Side-chain edits in a nanobody against UPF0235 protein GX648_06580

The site on UPF0235 protein GX648_06580, from the TACK group, posed a mixed chemical problem. Isoleucines and leucines lay among lysines and a glutamate, so a binder had to cover nonpolar surface while leaving charges paired or exposed to water. All structures and effects on binding described here were computed predictions, not measurements.

Target sequence: MKINETKDGTTISIFVKPNSPKFKIEYDHEDIIVHSTEEPVKGKVNKEIIKEVGKLLGSKVEIISGLTSKQKVLLIINADKTDVEHTLKRAV

Starting nanobody: EVQLVESGGGLVQTGGSLRLSCTASGSNVDFALWGWYRQVPGTQYELVAGITASGIPLYEDSVKGRFTISRDNAKNTLYLQMNSLKPEDTGMYYCAGFTVDEDDDSWGQGTQVTVSS

Co-folded model of the target and the binder:
Amino acid sequence: MKINETKDGTTISIFVKPNSPKFKIEYDHEDIIVHSTEEPVKGKVNKEIIKEVGKLLGSKVEIISGLTSKQKVLLIINADKTDVEHTLKRAV
Amino acid sequence: EVQLVESGGGLVQTGGSLRLSCTASGSNVDFALWGWYRQVPGTQYELVAGITASGIPLYEDSVKGRFTISRDNAKNTLYLQMNSLKPEDTGMYYCAGFTVDEDDDSWGQGTQVTVSS
């Protein structure tokens, strides 16, 4: 499951594609793909993800798995699963 | 402006331990991610370990079980306890952090870690 309820909010499992011309999030066959504009160096991708996903969802975001991996898990703090799903579907 | 100062590097033998410290000073410090990076000359920086604003520790796979990151909020200090050190852990270790509201990262000057066989 790519989007899961937890006691602390909602987690989303993402696959990161760096070096993109613009930041965007897309659904692709139930997969959540995050396109980062940054090079995968010096934590720049992680920084962009936390900032931009947080802006999109209106919530604080933390990386809870995959610190140095393209496959990551994000915690959207205090966010409702349904709201997260709805927002991500509209952002496509 | 936040200033980060690292300490605790040095030369140790394989299997040894070091504890790195990073003290933050200056303006208010509220890092969304505060962590340690390392660089071997001629390579890119590797994000080794980080701690989130809520205190969740995160690790690169190659250091899991050997390194422990922690934070002392009263002292504004980030720690990296490095155990069971290997020659491939050798590098310049930098403390760095960023906030959601600012575009610039804060970086320390680095502390050298050298692990001999």

Residues were numbered sequentially along each chain, not by an antibody scheme. Initially, the binder's CDR2 lay against target strand residues E62 to I64, and CDR3 met the helix bearing K47, I50 and K51. Its framework covered target loops around K42 and L67. Each design was made from the best so far, called the template, and its edits were discarded unless stated otherwise.

(1) A53S/E102D changed two binder residues that grazed the target, A53 at E62 and E102 at K47 and K51. The pair was expected to leave affinity about the same. S53 hydrogen-bonded to target K60 and E62, D102 made a backbone hydrogen bond with K47, and binder V100 met target K51. The added polar bonds may only have repaid the cost of displacing water.

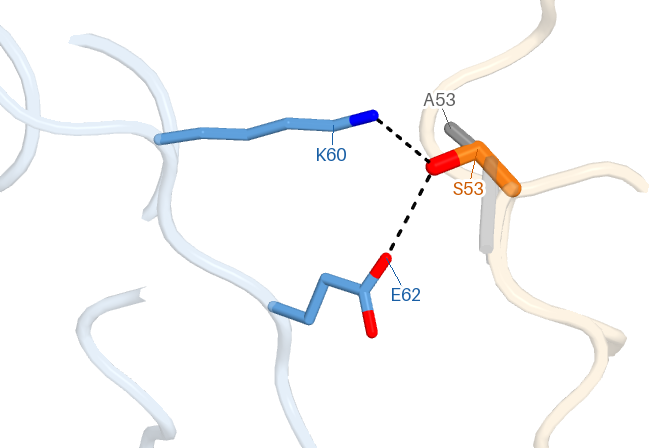
A53S beside target K60 and E62, with the old side chain gray, the new one orange and target residues blue. Throughout, dashed lines are the polar contacts of just the one model drawn; the text follows the consensus of the predictions, so the two can differ.

(2) T52D/Y59F altered CDR2, where T52 hydrogen-bonded to target E62 and Y59 brushed L67. In summary, the prediction was a large setback. No reliable binding arrangement emerged. Repulsion between the new aspartate and target E62 was a plausible cause, although Y59F was not tested separately.

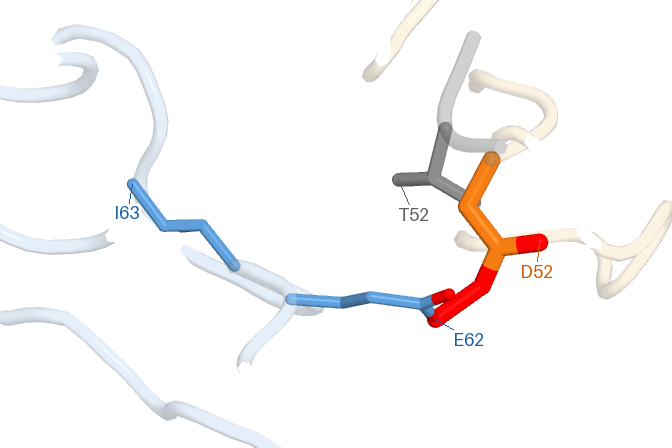
T52D with target E62 and I63.

(3) L33Q/I56Y replaced CDR1 L33, at the margin of target L67, and CDR2 I56, marginally near E62 and I64. Predicted binding improved, and this design became the template. Y56 rested against target I64, while Q33 lay loosely among N46, I50, I63 and L67; binder Y37 lost its packing against target G43. The ring probably covered the strand better, but either edit could have supplied the gain.

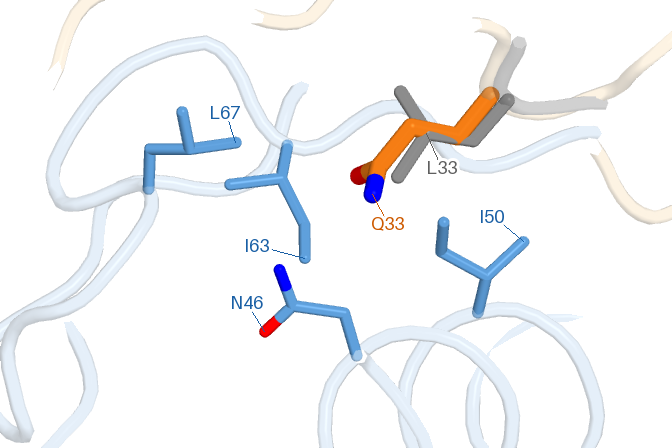
L33Q among target N46, I50, I63 and L67.

(4) Q33N/E102D shortened the loosely placed Q33 and CDR3 E102, which now had a backbone hydrogen bond with target K47. If tested, the design was expected to come out far behind the template. It could not be placed confidently on the target. Because E102D had been tolerated in design 1, suspicion fell on the shorter amide at position 33.

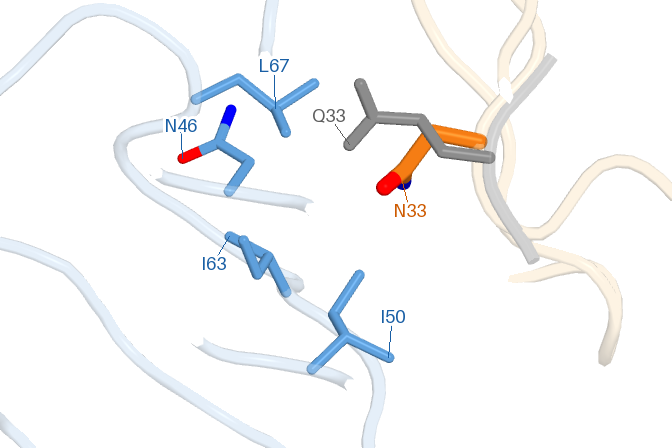
Q33N with target N46, I50, I63 and L67.

(5) A32V/Y56V changed CDR1 A32, which skimmed target I50, and removed the ring lying on I64. With these edits, binding was predicted to be greatly reduced. The complex was too uncertain to assign contacts. Valine may have lacked the reach to cover target I64, though A32V could also have contributed.

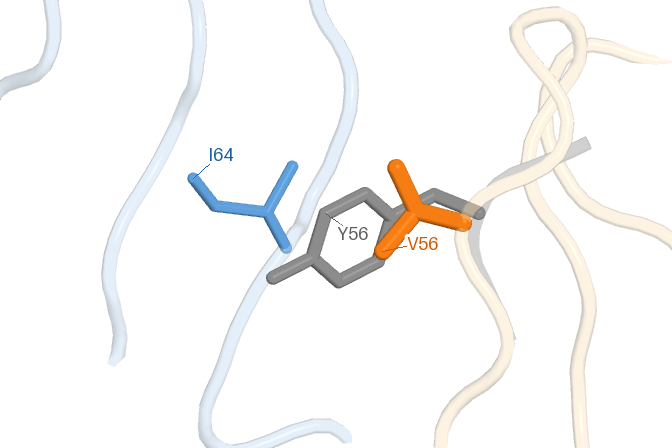
Y56V beside target I64.

(6) A32V/Y59I replaced residues in faint contact with target I50 and L67, respectively. The pair was expected to lower affinity. V32 packed against target I50, I59 had no stable partner, and binder Y56 gained contacts with target D8 and L75. These mostly added contacts did not explain the decline.

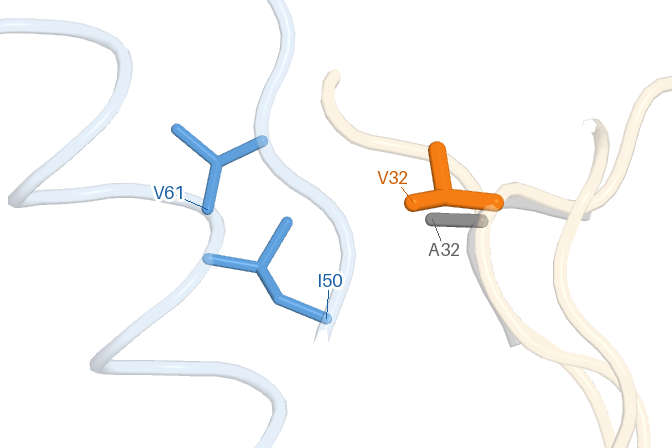
A32V near target I50 and V61.

(7) G50Y/A53D/L58A reworked CDR2, where G50 and A53 grazed target L67 and E62, and L58 covered I63, I64 and L67. The computed result was a setback. Y50 reached target L67 and the I63 backbone, but A58 gave up most of the leucine's packing. D53 formed a salt bridge with target K60 while approaching E62, so repulsion may have offset the attraction.

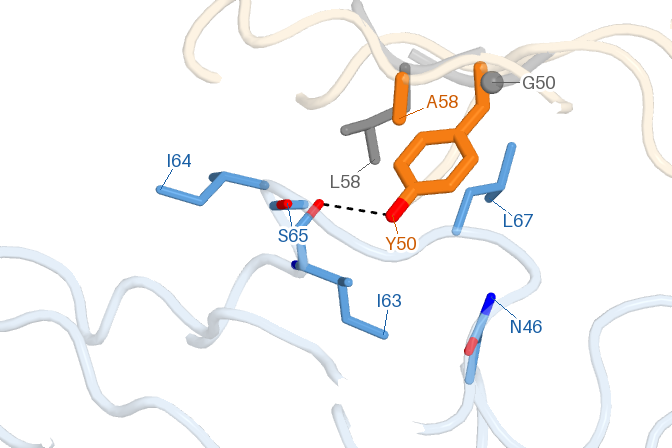
L58A and G50Y with target N46, I63, I64, S65 and L67.

(8) D30N/T52S neutralized a CDR1 residue on the fringe of target K60 and trimmed the threonine bonded to E62. Modelled binding improved, and both edits entered the template. S52 kept the hydrogen bond and packing with target E62, whereas N30 made no lasting contact. The threonine methyl thus seemed dispensable, but the contacts did not reveal the source of the gain.

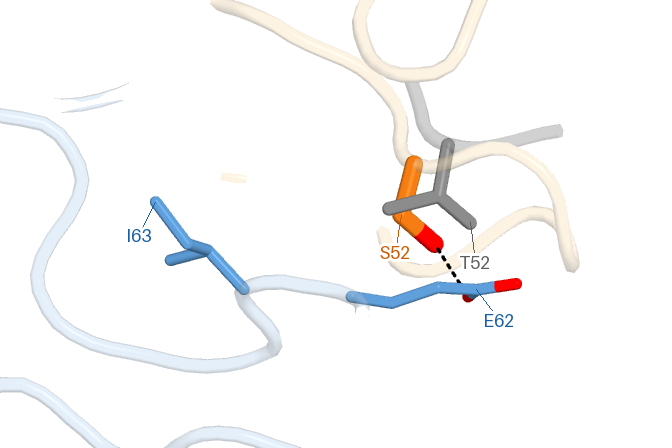
T52S beside target E62 and I63.

(9) G50E/Y59R put charges at two CDR2 positions that lightly touched target L67. The design was predicted to fall far behind the template in a test. No dependable complex was obtained. Charged groups may have been poorly accommodated beside this nonpolar residue.

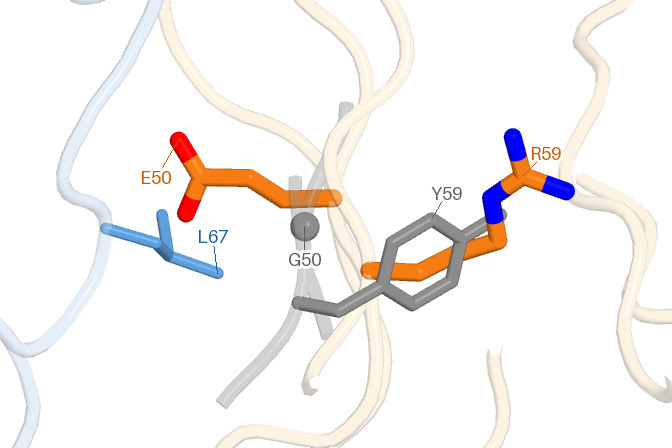
G50E and Y59R around target L67.

(10) Y56F/Y59G edited Y56, then lying against target I64 and L75, and Y59, which scarcely reached L67. With both applied, predicted binding was sharply reduced. F56 preserved the ring's packing, and G59 had no persistent contact. Glycine may have loosened CDR2, although a role for the Y56 hydroxyl could not be excluded.

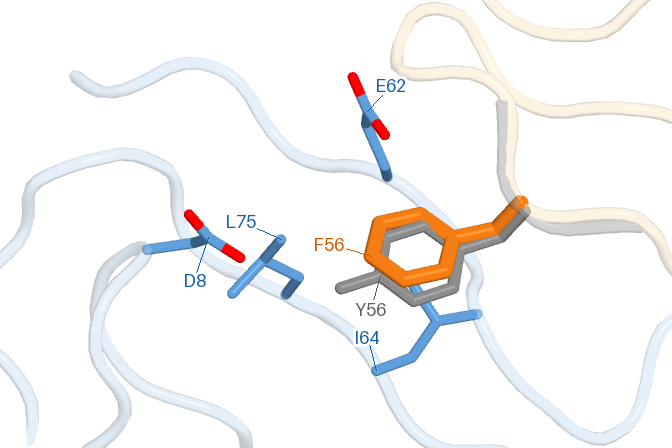
Y56F with target D8, E62, I64 and L75.

(11) A32T/D105Y enlarged the alanine near target I50 and removed a CDR3 salt bridge to K47. The edits were expected to lower affinity severely. The binder's position became uncertain. Loss of the charge pair was a likely contributor, as was branching at position 32, where valine had also accompanied declines.

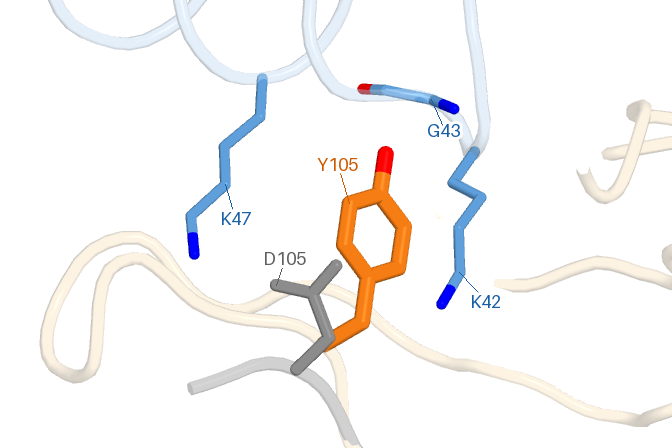
D105Y, overlaid on the earlier design's pose, with target K42, G43 and K47.

(12) F98L/T99V changed CDR3, where F98 lay across target K47 and I50, and T99 brushed K47. The prediction amounted to a major setback. L98 retained target K47 but lost I50. V99 added a backbone hydrogen bond with target K47, and binder A32 met target I50, yet these apparently could not replace a ring against the helix.

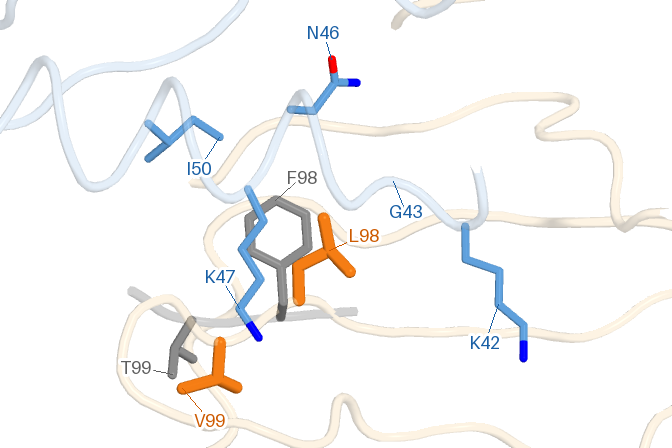
F98L and T99V with target K42, G43, N46, K47 and I50.

(13) Q33L/A53M/Y56F replaced Q33, now hydrogen-bonded to target N46, A53 near E62, and Y56 on I64 and L75. Computed binding fell steeply. No trustworthy interface remained to inspect. Leucine could not have kept the glutamine's hydrogen bond, but the starting design had accommodated it, so the other edits probably mattered too.

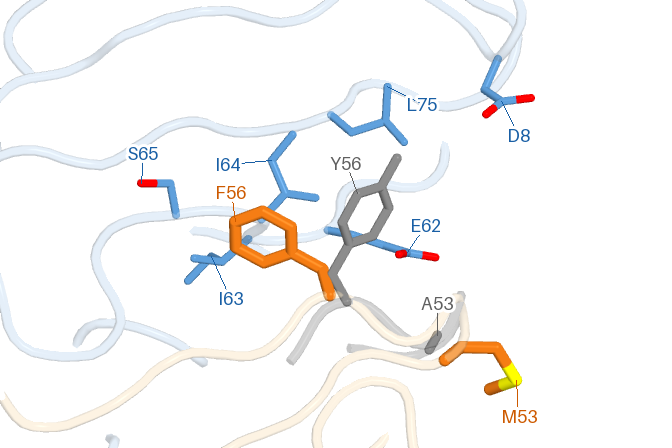
Y56F and A53M, overlaid on the earlier design's pose, with target D8, E62 to S65 and L75.

(14) A32D/L58G/T99D placed acids at positions grazing target I50 and K47, and removed the leucine covering I63, I64, S65 and L67. If tested, the design was expected to come out ahead of the template, which it replaced. D32 formed a salt bridge with target K60, while G58 and D99 made only glancing contacts. Binder F98 gained target N46, and binder E60 lost target T68. A better charge match to the lysine-rich site may have outweighed the lost packing, though no edit was isolated.

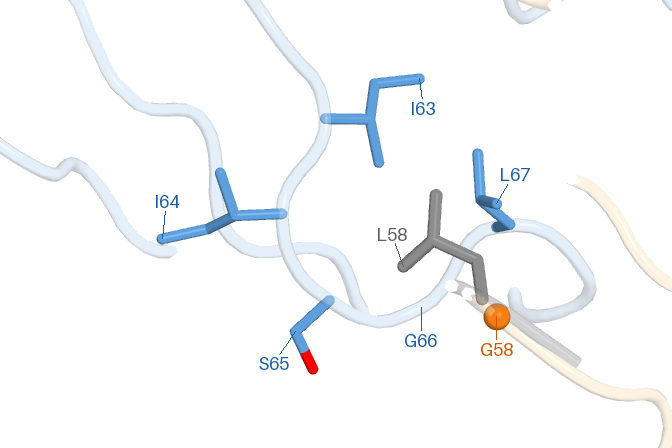
L58G beside target I63 to L67.

(15) Q33V/D105N altered Q33, which bonded to target N46 and touched L67, and the aspartate paired with K47. With these edits, modelled binding was reduced. V33 kept only the contact with target L67, N105 hydrogen-bonded to K47, and binder V100 also met that lysine. The missing bond to N46, the missing charge, or both probably accounted for the drop.

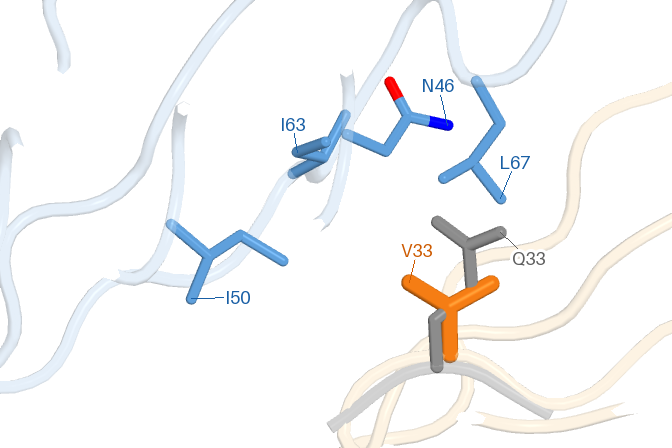
Q33V with target N46, I50, I63 and L67.

(16) S54I/P57R/Y59L changed CDR2 S54, which held target E62 through side-chain and backbone hydrogen bonds, and residues skirting L67 and T68. The edits were expected to lower affinity greatly. I54 merely leaned on target E62, binder S52 lost its packing there, and R57 and L59 stayed peripheral. Covering a carboxylate while withdrawing its hydrogen bonds was probably costly.

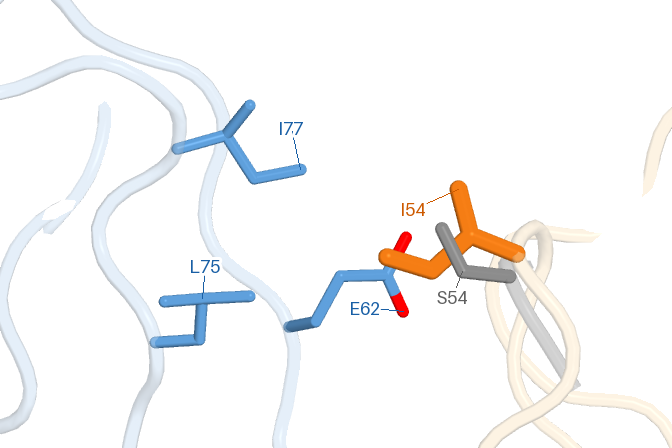
S54I near target E62, L75 and I77.

(17) Q33H/S54Y/D104W replaced hydrogen-bond partners of target N46 and E62, plus a CDR3 aspartate at the edge of K47. Overall, a large setback was predicted. H33 lost target N46, and Y54 spread over K60, E62 and I77 but kept only the backbone bond. W104 made a backbone bond with target K47 as binder E102 and D103 lost theirs, although D103 gained a salt bridge. Added bulk seemed a poor substitute for the original polar contacts.

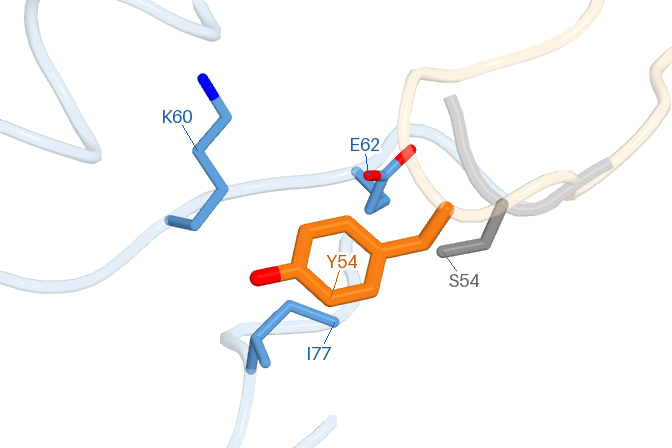
S54Y with target K60, E62 and I77.

(18) S54K/F98W enlarged the serine bonded to target E62 and the ring seated on N46, K47 and I50. Predicted binding dropped markedly. K54 lay along target E62, L75 and I77, keeping the backbone bond but forming no salt bridge. W98 and binder Q33 both lost their interactions with target N46, and binder E102 lost its bond to target K47. Either larger side chain may have disturbed the fit.

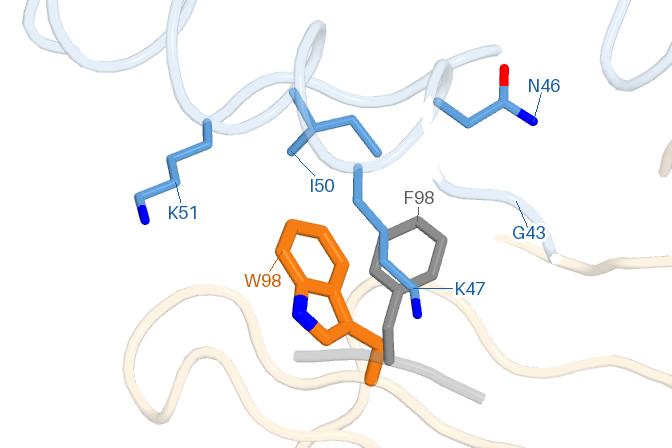
F98W with target G43, N46, K47, I50 and K51.

(19) A53L/Y59R/F98L changed residues bordering target E62 and T68, together with the ring on the target helix. In a test, the design was expected to finish behind the template. L53 and R59 remained marginal, while L98 exchanged its helix contacts for target G43 and binder D32 met target I50. As in design 12, reduced helix coverage was a plausible cause.

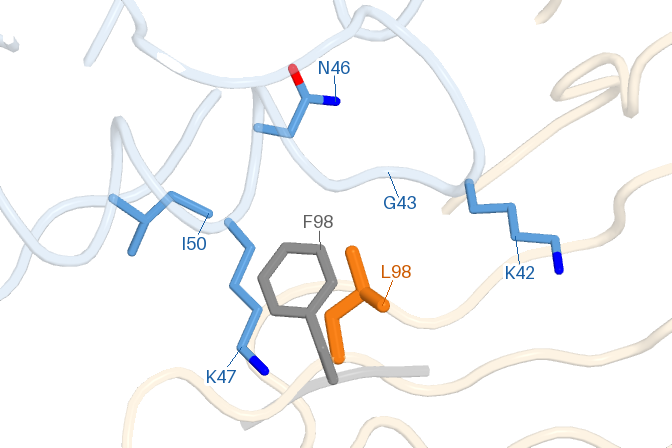
F98L with target K42, G43, N46, K47 and I50.

Design 14 was the best overall. It carried D30N/A32D/L33Q/T52S/I56Y/L58G/T99D, had a confidently modelled interface, and was predicted to bind far better than the starting nanobody.

Final sequence: EVQLVESGGGLVQTGGSLRLSCTASGSNVNFDQWGWYRQVPGTQYELVAGISASGYPGYEDSVKGRFTISRDNAKNTLYLQMNSLKPEDTGMYYCAGFDVDEDDDSWGQGTQVTVSS

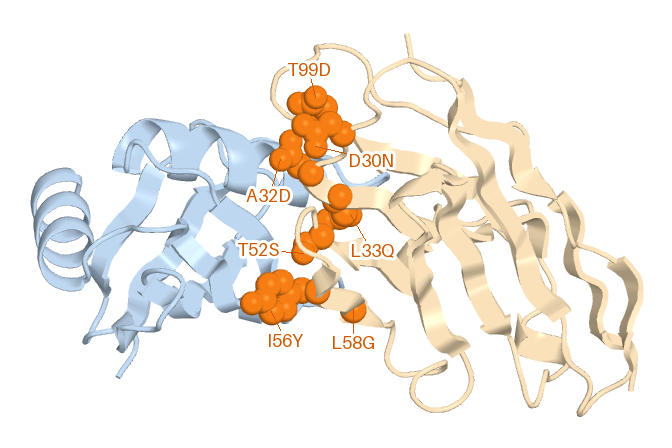
The final complex, with the target pale blue, the binder pale orange and side chains differing from the start as orange spheres.

The predictions favored small hydroxyl side chains at binder positions 52 and 54 for target E62, glutamine at 33 for N46, and aspartates at 32 and 105 for K60 and K47. For packing, they favored tyrosine at 56 over target I64 and phenylalanine at 98 against the helix. Binder V100 covered target I50 and K51, while binder E102 and D103 made backbone bonds with target K47. The unedited framework residues Y37, Q44, Y45, L47 and W107 held the target loops.

The predictions argued against an acid at binder position 52, bulk at 50 or 54, branching at 32, and replacing F98 or D105, although these inferences all rested on combined edits. Every design that replaced binder Y59 also fared worse despite its slight contact, whereas the well-packed L58 proved expendable in one combination. Matching each target group with a partner of suitable size and polarity appeared to matter more than adding contacts.